Q: What is the target, and where does the binder sit on it?

A: The target is GrpE, the nucleotide exchange factor for the chaperone DnaK. The site combines strands bearing several hydrophobic side chains, neighbouring loops and a charged stretch of helix. Every structure and binding outcome here is a computational prediction, not an assay measurement.

Q: Here is the target sequence: MRTALGERTADLQRLQAEYQNYRRRVERDRIAVKELAVANLLSEVLPVLDDIGRAREHEELTGGFKSVADSLESITAKMGLEQFGEEGEPFDPTIHEALMHSYAPDVTETTCVAILQPGYRFGERTIRPARVAVAEPQPGAATPAKEQAGAEEDKAASADEEKDGPDKG

And here is the starting minibinder, 88 residues long: GFREELLRREYRARARGRNIFAAVVLSLDRAADDPDGRLYYAVRGEFRIDGELPLLFELRPIYSLAEAEEMFEMAARAGARKVRRAAQ

How do they meet?

A: On the binder's fourth strand, L56 makes a backbone hydrogen bond to target S102, and F57 rests against target M100, S102, V113 and A133. The binder's helix reaches target R54, E57, E87, V113, L116 and Q117. Each candidate mutates the parent sequence, meaning the best binder so far.

Q: Does R30->H weaken binding?

A: Yes, it is predicted to. Binder R30, on the second strand, has no steady contact with GrpE, yet the histidine candidate cannot be placed on the target with confidence. The contacts do not explain this loss.

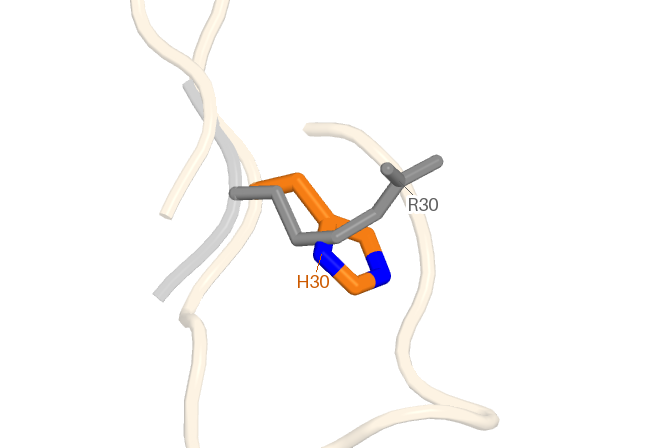
R30->H, with the old binder overlaid on the new pose, the old side chain gray and the new one orange; target residues, otherwise blue, are too distant to be drawn. In every panel, a dashed line is a polar contact in that particular model; the discussion ignores those that don't recur across predictions.

Q: Does the candidate with F2->K and K82->R hold onto the target as well as before?

A: No, it is predicted to hold on less well, with no reliable placement. Binder F2 has no lasting target contact, whereas K82 forms a salt bridge with target E87 and a hydrogen bond to the backbone of target V113. Arginine keeps the charge, but its broader tip may fit that arrangement poorly. Either mutation could be responsible.

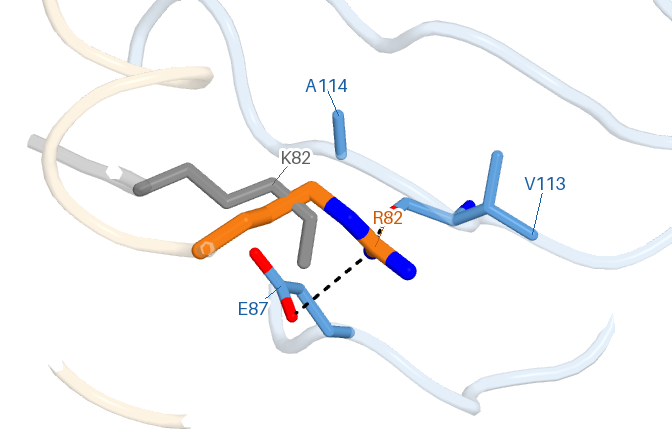
K82->R, with target E87, V113 and A114.

Q: Is the candidate with L55->F and A78->W a weaker or stronger partner?

A: Weaker, the prediction suggests, and its position on GrpE is uncertain. Binder L55 only grazes target S102 and A104, while binder A78 sits against target L116. Both replacements add aromatic bulk, so crowding is plausible, though their effects cannot be separated.

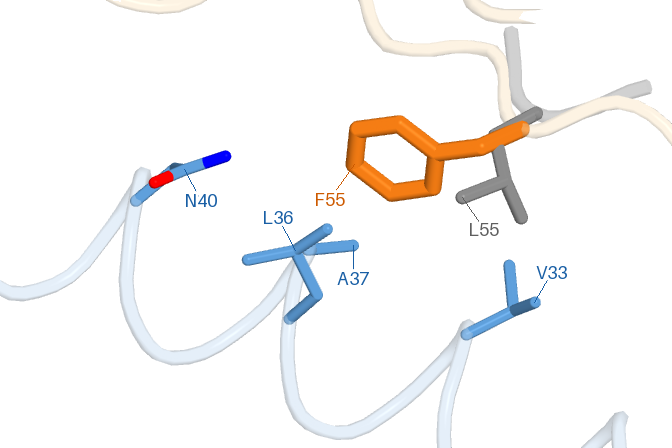
L55->F, with the old binder overlaid on the new pose, and target V33, L36, A37 and N40.

Q: Explain briefly how F21->Y with K82->R changes binding.

A: The pair erodes predicted binding and leaves no dependable model of the complex. Binder F21 makes no steady contact with the target. Both candidates containing K82->R fare worse, which casts suspicion on disturbing the lysine's bonds to target E87 and V113, but neither tests that mutation alone.

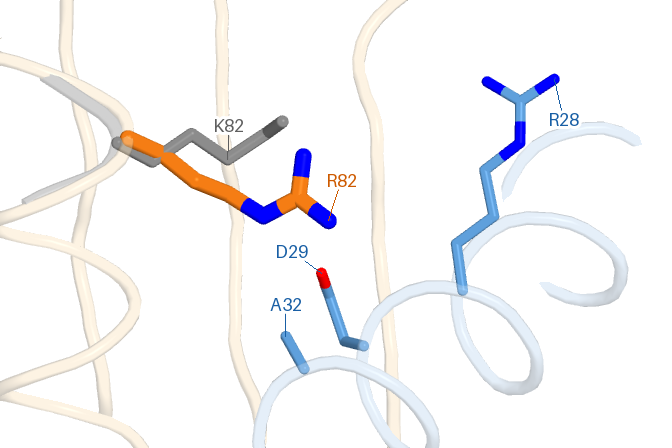
K82->R, with the old binder overlaid on the new pose, and target R28, D29 and A32.

Q: Should I expect R3->S with A32->D to leave binding intact, or change it?

A: Expect it to stay about the same. Binder R3 merely brushes target P166, and neither its replacement nor either residue at binder position 32 engages GrpE steadily, which may be why the charge changes are tolerated. Binder M74 gains contact with target L116, to no clear benefit. The starting design remains the parent sequence.

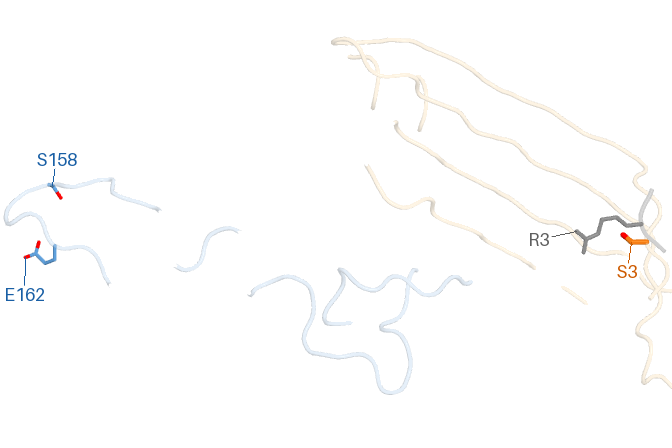
R3->S, with target S158 and E162.

Q: Does F57->L with K82->H give the target a stronger partner than the parent sequence?

A: No, a weaker one is predicted, with no trustworthy placement. Leucine trims the side chain lying against target M100, S102, V113 and A133. Histidine, shorter than lysine and mostly neutral, seems a poor substitute in the salt bridge to target E87. This pair alone cannot show which matters.

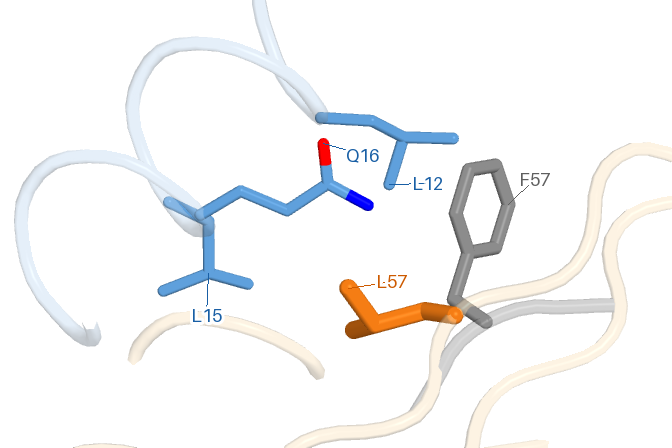
F57->L, with the old binder overlaid on the new pose, and target L12, L15 and Q16.

Q: Does A75->Y weaken binding?

A: Yes, according to the prediction. A75, on the binder's helix, lightly touches target M100 and L116. With tyrosine, no convincing bound arrangement emerges, perhaps because a space that accommodates a methyl group cannot take a ring with a polar hydroxyl.

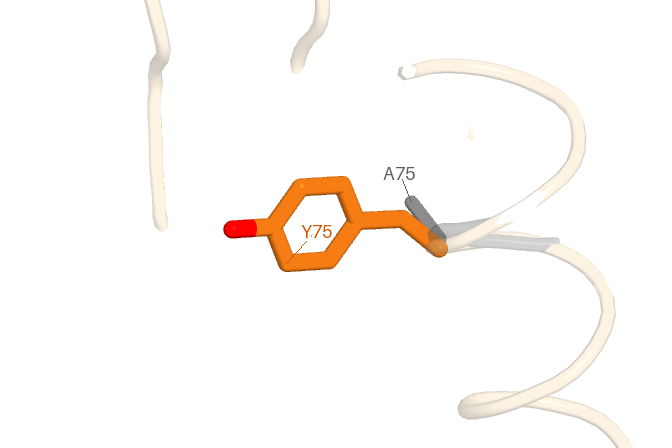
A75->Y, with the old binder overlaid on the new pose and no target residue near enough to draw.

Q: With E58->D and R77->K, does the binder hold on as well as before?

A: No, its computed hold is weaker and its placement unresolved. Binder E58 lies near the similarly negative target D154, and binder R77 presses against the similarly positive target R54. Both mutations shorten the side chain but keep its charge, so neither removes the mismatch. Why the result is actually worse is unclear from the contacts.

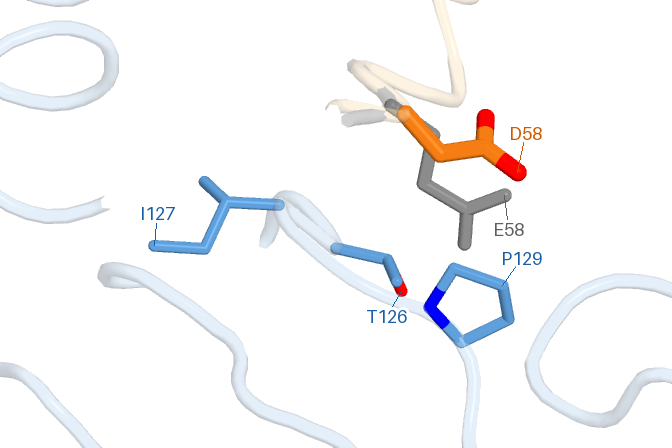
E58->D, with the old binder overlaid on the new pose, and target T126, I127 and P129.

Q: Is the candidate with E4->L and A75->S a weaker or stronger partner?

A: Weaker, it appears from the prediction, which finds no reliable fit. Binder E4 has no steady target contact. Serine at binder position 75 would, like tyrosine, bring a hydroxyl toward the hydrophobic target M100 and L116. That position may prefer something small and nonpolar, although E4->L could also contribute.

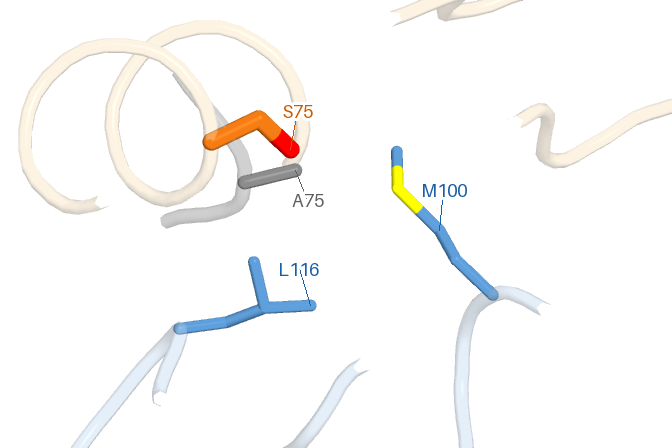
A75->S, with target M100 and L116.

Q: How does F57->L with M71->L change binding?

A: It boosts predicted binding greatly. Binder L57 retains the phenylalanine's contacts with target M100 and A133, and meets H101 in place of S102 and V113. Where binder M71 only skims target L99, L71 nestles against both L99 and M100. The binder shifts, bringing its V43 onto target M100 and its R84 into a salt bridge with target E57.

Branched hydrophobic side chains now gather around target M100, plausibly shielding it better from water. Neither mutation is tested alone, so the credit belongs to the pair. This candidate becomes the parent sequence.

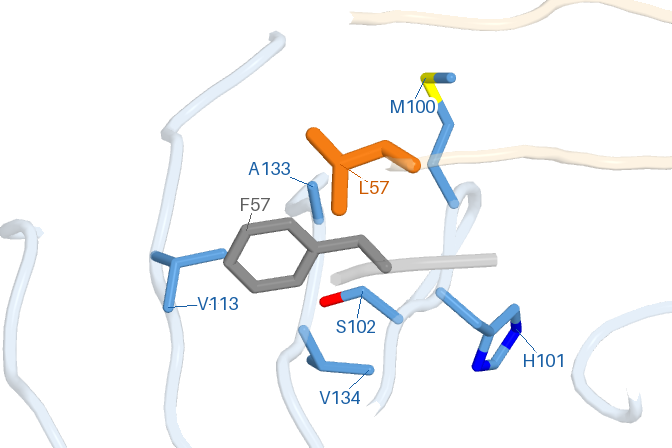
F57->L, with target M100, H101, S102, V113, A133 and V134.

Q: Should I expect K82->H alone to leave binding intact, or change it?

A: Expect a change for the worse. Histidine loses both the salt bridge to target E87 and the hydrogen bond to the target V113 backbone, and finds no steady contact instead. The binder moves, and its A78 comes away from target L116. Lysine's reach and positive charge both appear useful here, so it stays.

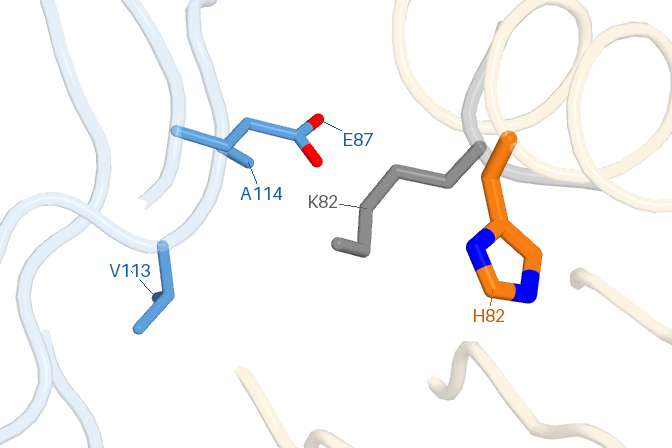
K82->H, with target E87, V113 and A114.

Q: Does L57->V with K82->V make a stronger partner than the parent sequence?

A: No, a far weaker one is predicted, without a credible bound position. Valine at binder position 82 cannot make lysine's side-chain bonds, and at position 57 it may be too short to cover target M100, H101 and A133. Each mutation's share of the loss is unknown.

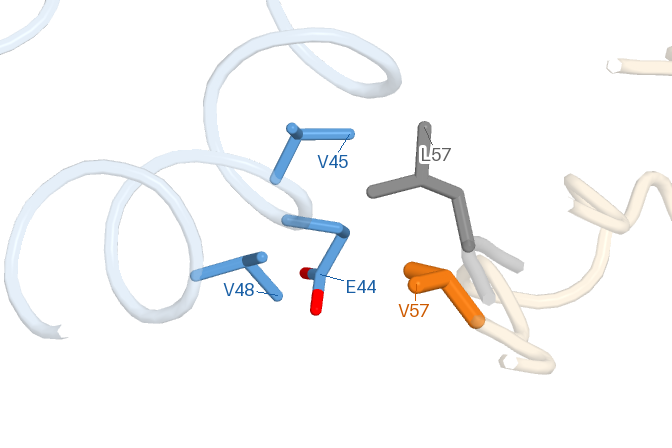
L57->V, with the old binder overlaid on the new pose, and target E44, V45 and V48.

Q: Does R77->T weaken binding?

A: No, it strengthens predicted binding. Binder R77 puts a positive charge against target R54, whereas the small, neutral threonine settles against target E57 and H58. As the binder shifts, its Y11 gains a hydrogen bond to target H58, while its R81 and R85 lose salt bridges to target E57 and E87, respectively.

Relief of repulsion may outweigh those losses, which would fit the lack of benefit in the candidate carrying a still-positive lysine here. R77->T joins the parent sequence.

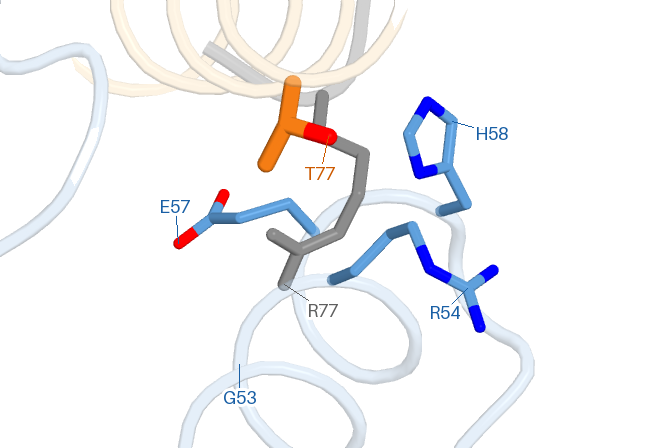
R77->T, with target G53, R54, E57 and H58.

Q: Does the M74->W candidate still hold onto the target as well as before?

A: No, it is predicted to hold on far less well, and it cannot be positioned with confidence. Binder M74 lies against target L116 and Q117. A flexible methionine can mould itself to that surface, while tryptophan's rigid double ring probably cannot.

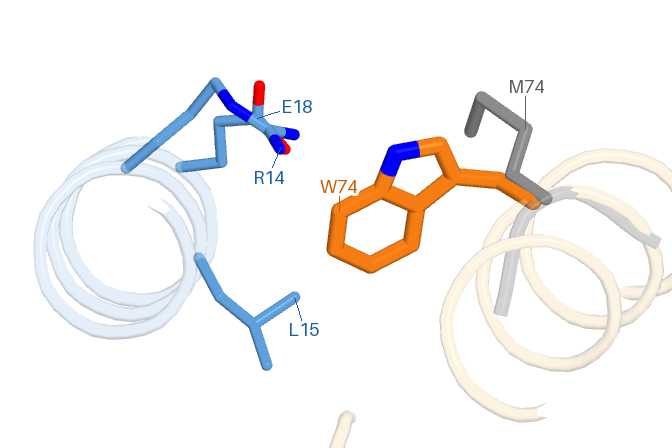
M74->W, with the old binder overlaid on the new pose, and target R14, L15 and E18.

Q: Is the candidate with R8->Y and V25->L a weaker or stronger partner?

A: Apparently neither, by the prediction. These positions, on the binder's first and second strands, make no steady target contact before or after mutation. The binder sits somewhat differently, but neither mutation is carried forward.

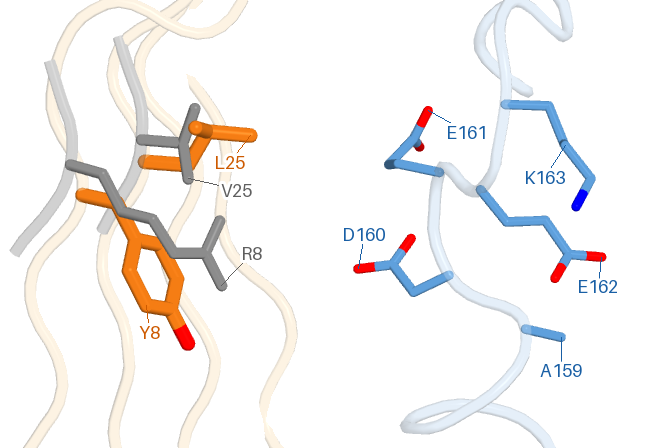
R8->Y and V25->L, with target A159, D160, E161, E162 and K163.

Q: Explain briefly how L59->S with A80->R changes binding.

A: It boosts predicted binding. Binder A80 scarcely reaches target E57, but the long arginine hydrogen-bonds to that residue's backbone and lies along target E57 and H58. In a binder loop, S59 gives up leucine's packing against target L99 and only grazes L99 and M100.

The binder also resettles. Its L56 gains a backbone hydrogen bond to target S102, its L57 touches that same serine, and its R81 gains a backbone hydrogen bond to target E57. Binder Y11 loses its bond to target H58, and binder A78 leaves target L116. The arginine's contacts are a plausible source of the gain, but the serine may help the repositioning. Both mutations are kept.

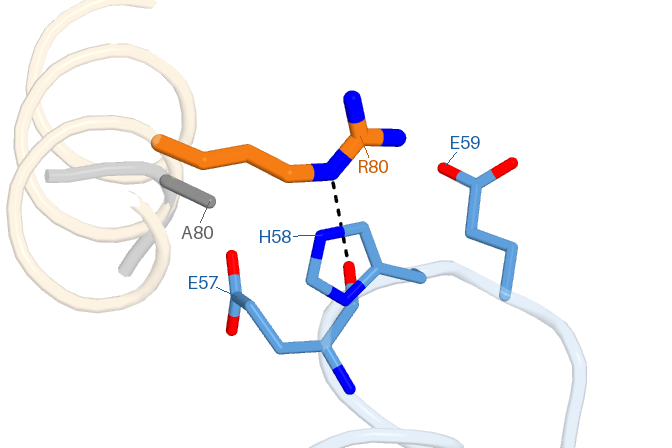
A80->R, with target E57, H58 and E59.

Q: Which design is best overall?

A: The one carrying F57->L, L59->S, M71->L, R77->T and A80->R. It is predicted to bind far better than the start, with a confidently modelled interface.

Its sequence is: GFREELLRREYRARARGRNIFAAVVLSLDRAADDPDGRLYYAVRGEFRIDGELPLLLESRPIYSLAEAEELFEMAATAGRRKVRRAAQ

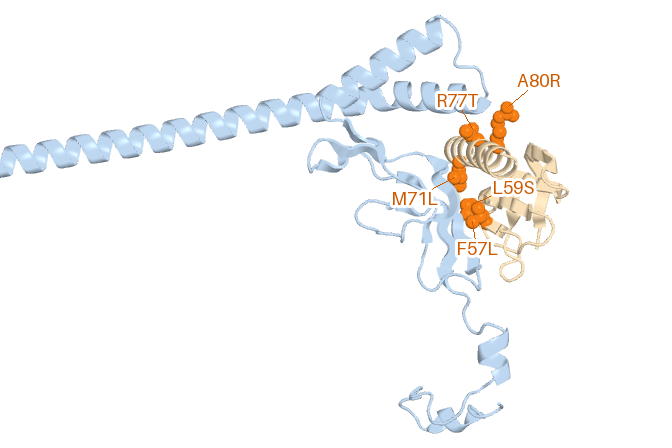
The whole final complex, with GrpE pale blue, the binder pale orange and the side chains that differ from the start as orange spheres.

Q: What does GrpE want from a binder?

A: The predictions favor medium-sized hydrophobic side chains around target M100, supplied by binder V43, L57 and L71, with a flexible M74 against target L116 and Q117. Alongside them, binder L56 and E58 make backbone hydrogen bonds to target S102 and H101, respectively.

On the binder's helix, they favor lysine at 82 to reach target E87 and the V113 backbone, and a small, neutral threonine at 77. Arginine at 80, introduced together with serine at loop position 59, joins binder R81 and R84 around target E57, while binder E70 forms a salt bridge with target R131.

They argue against positive charge at binder position 77 beside target R54, bulky rings at 74 or 75, and replacing K82. Less certainly, since these come only from paired mutations, they also disfavor serine at 75, tryptophan at 78 and shortening L57 to valine.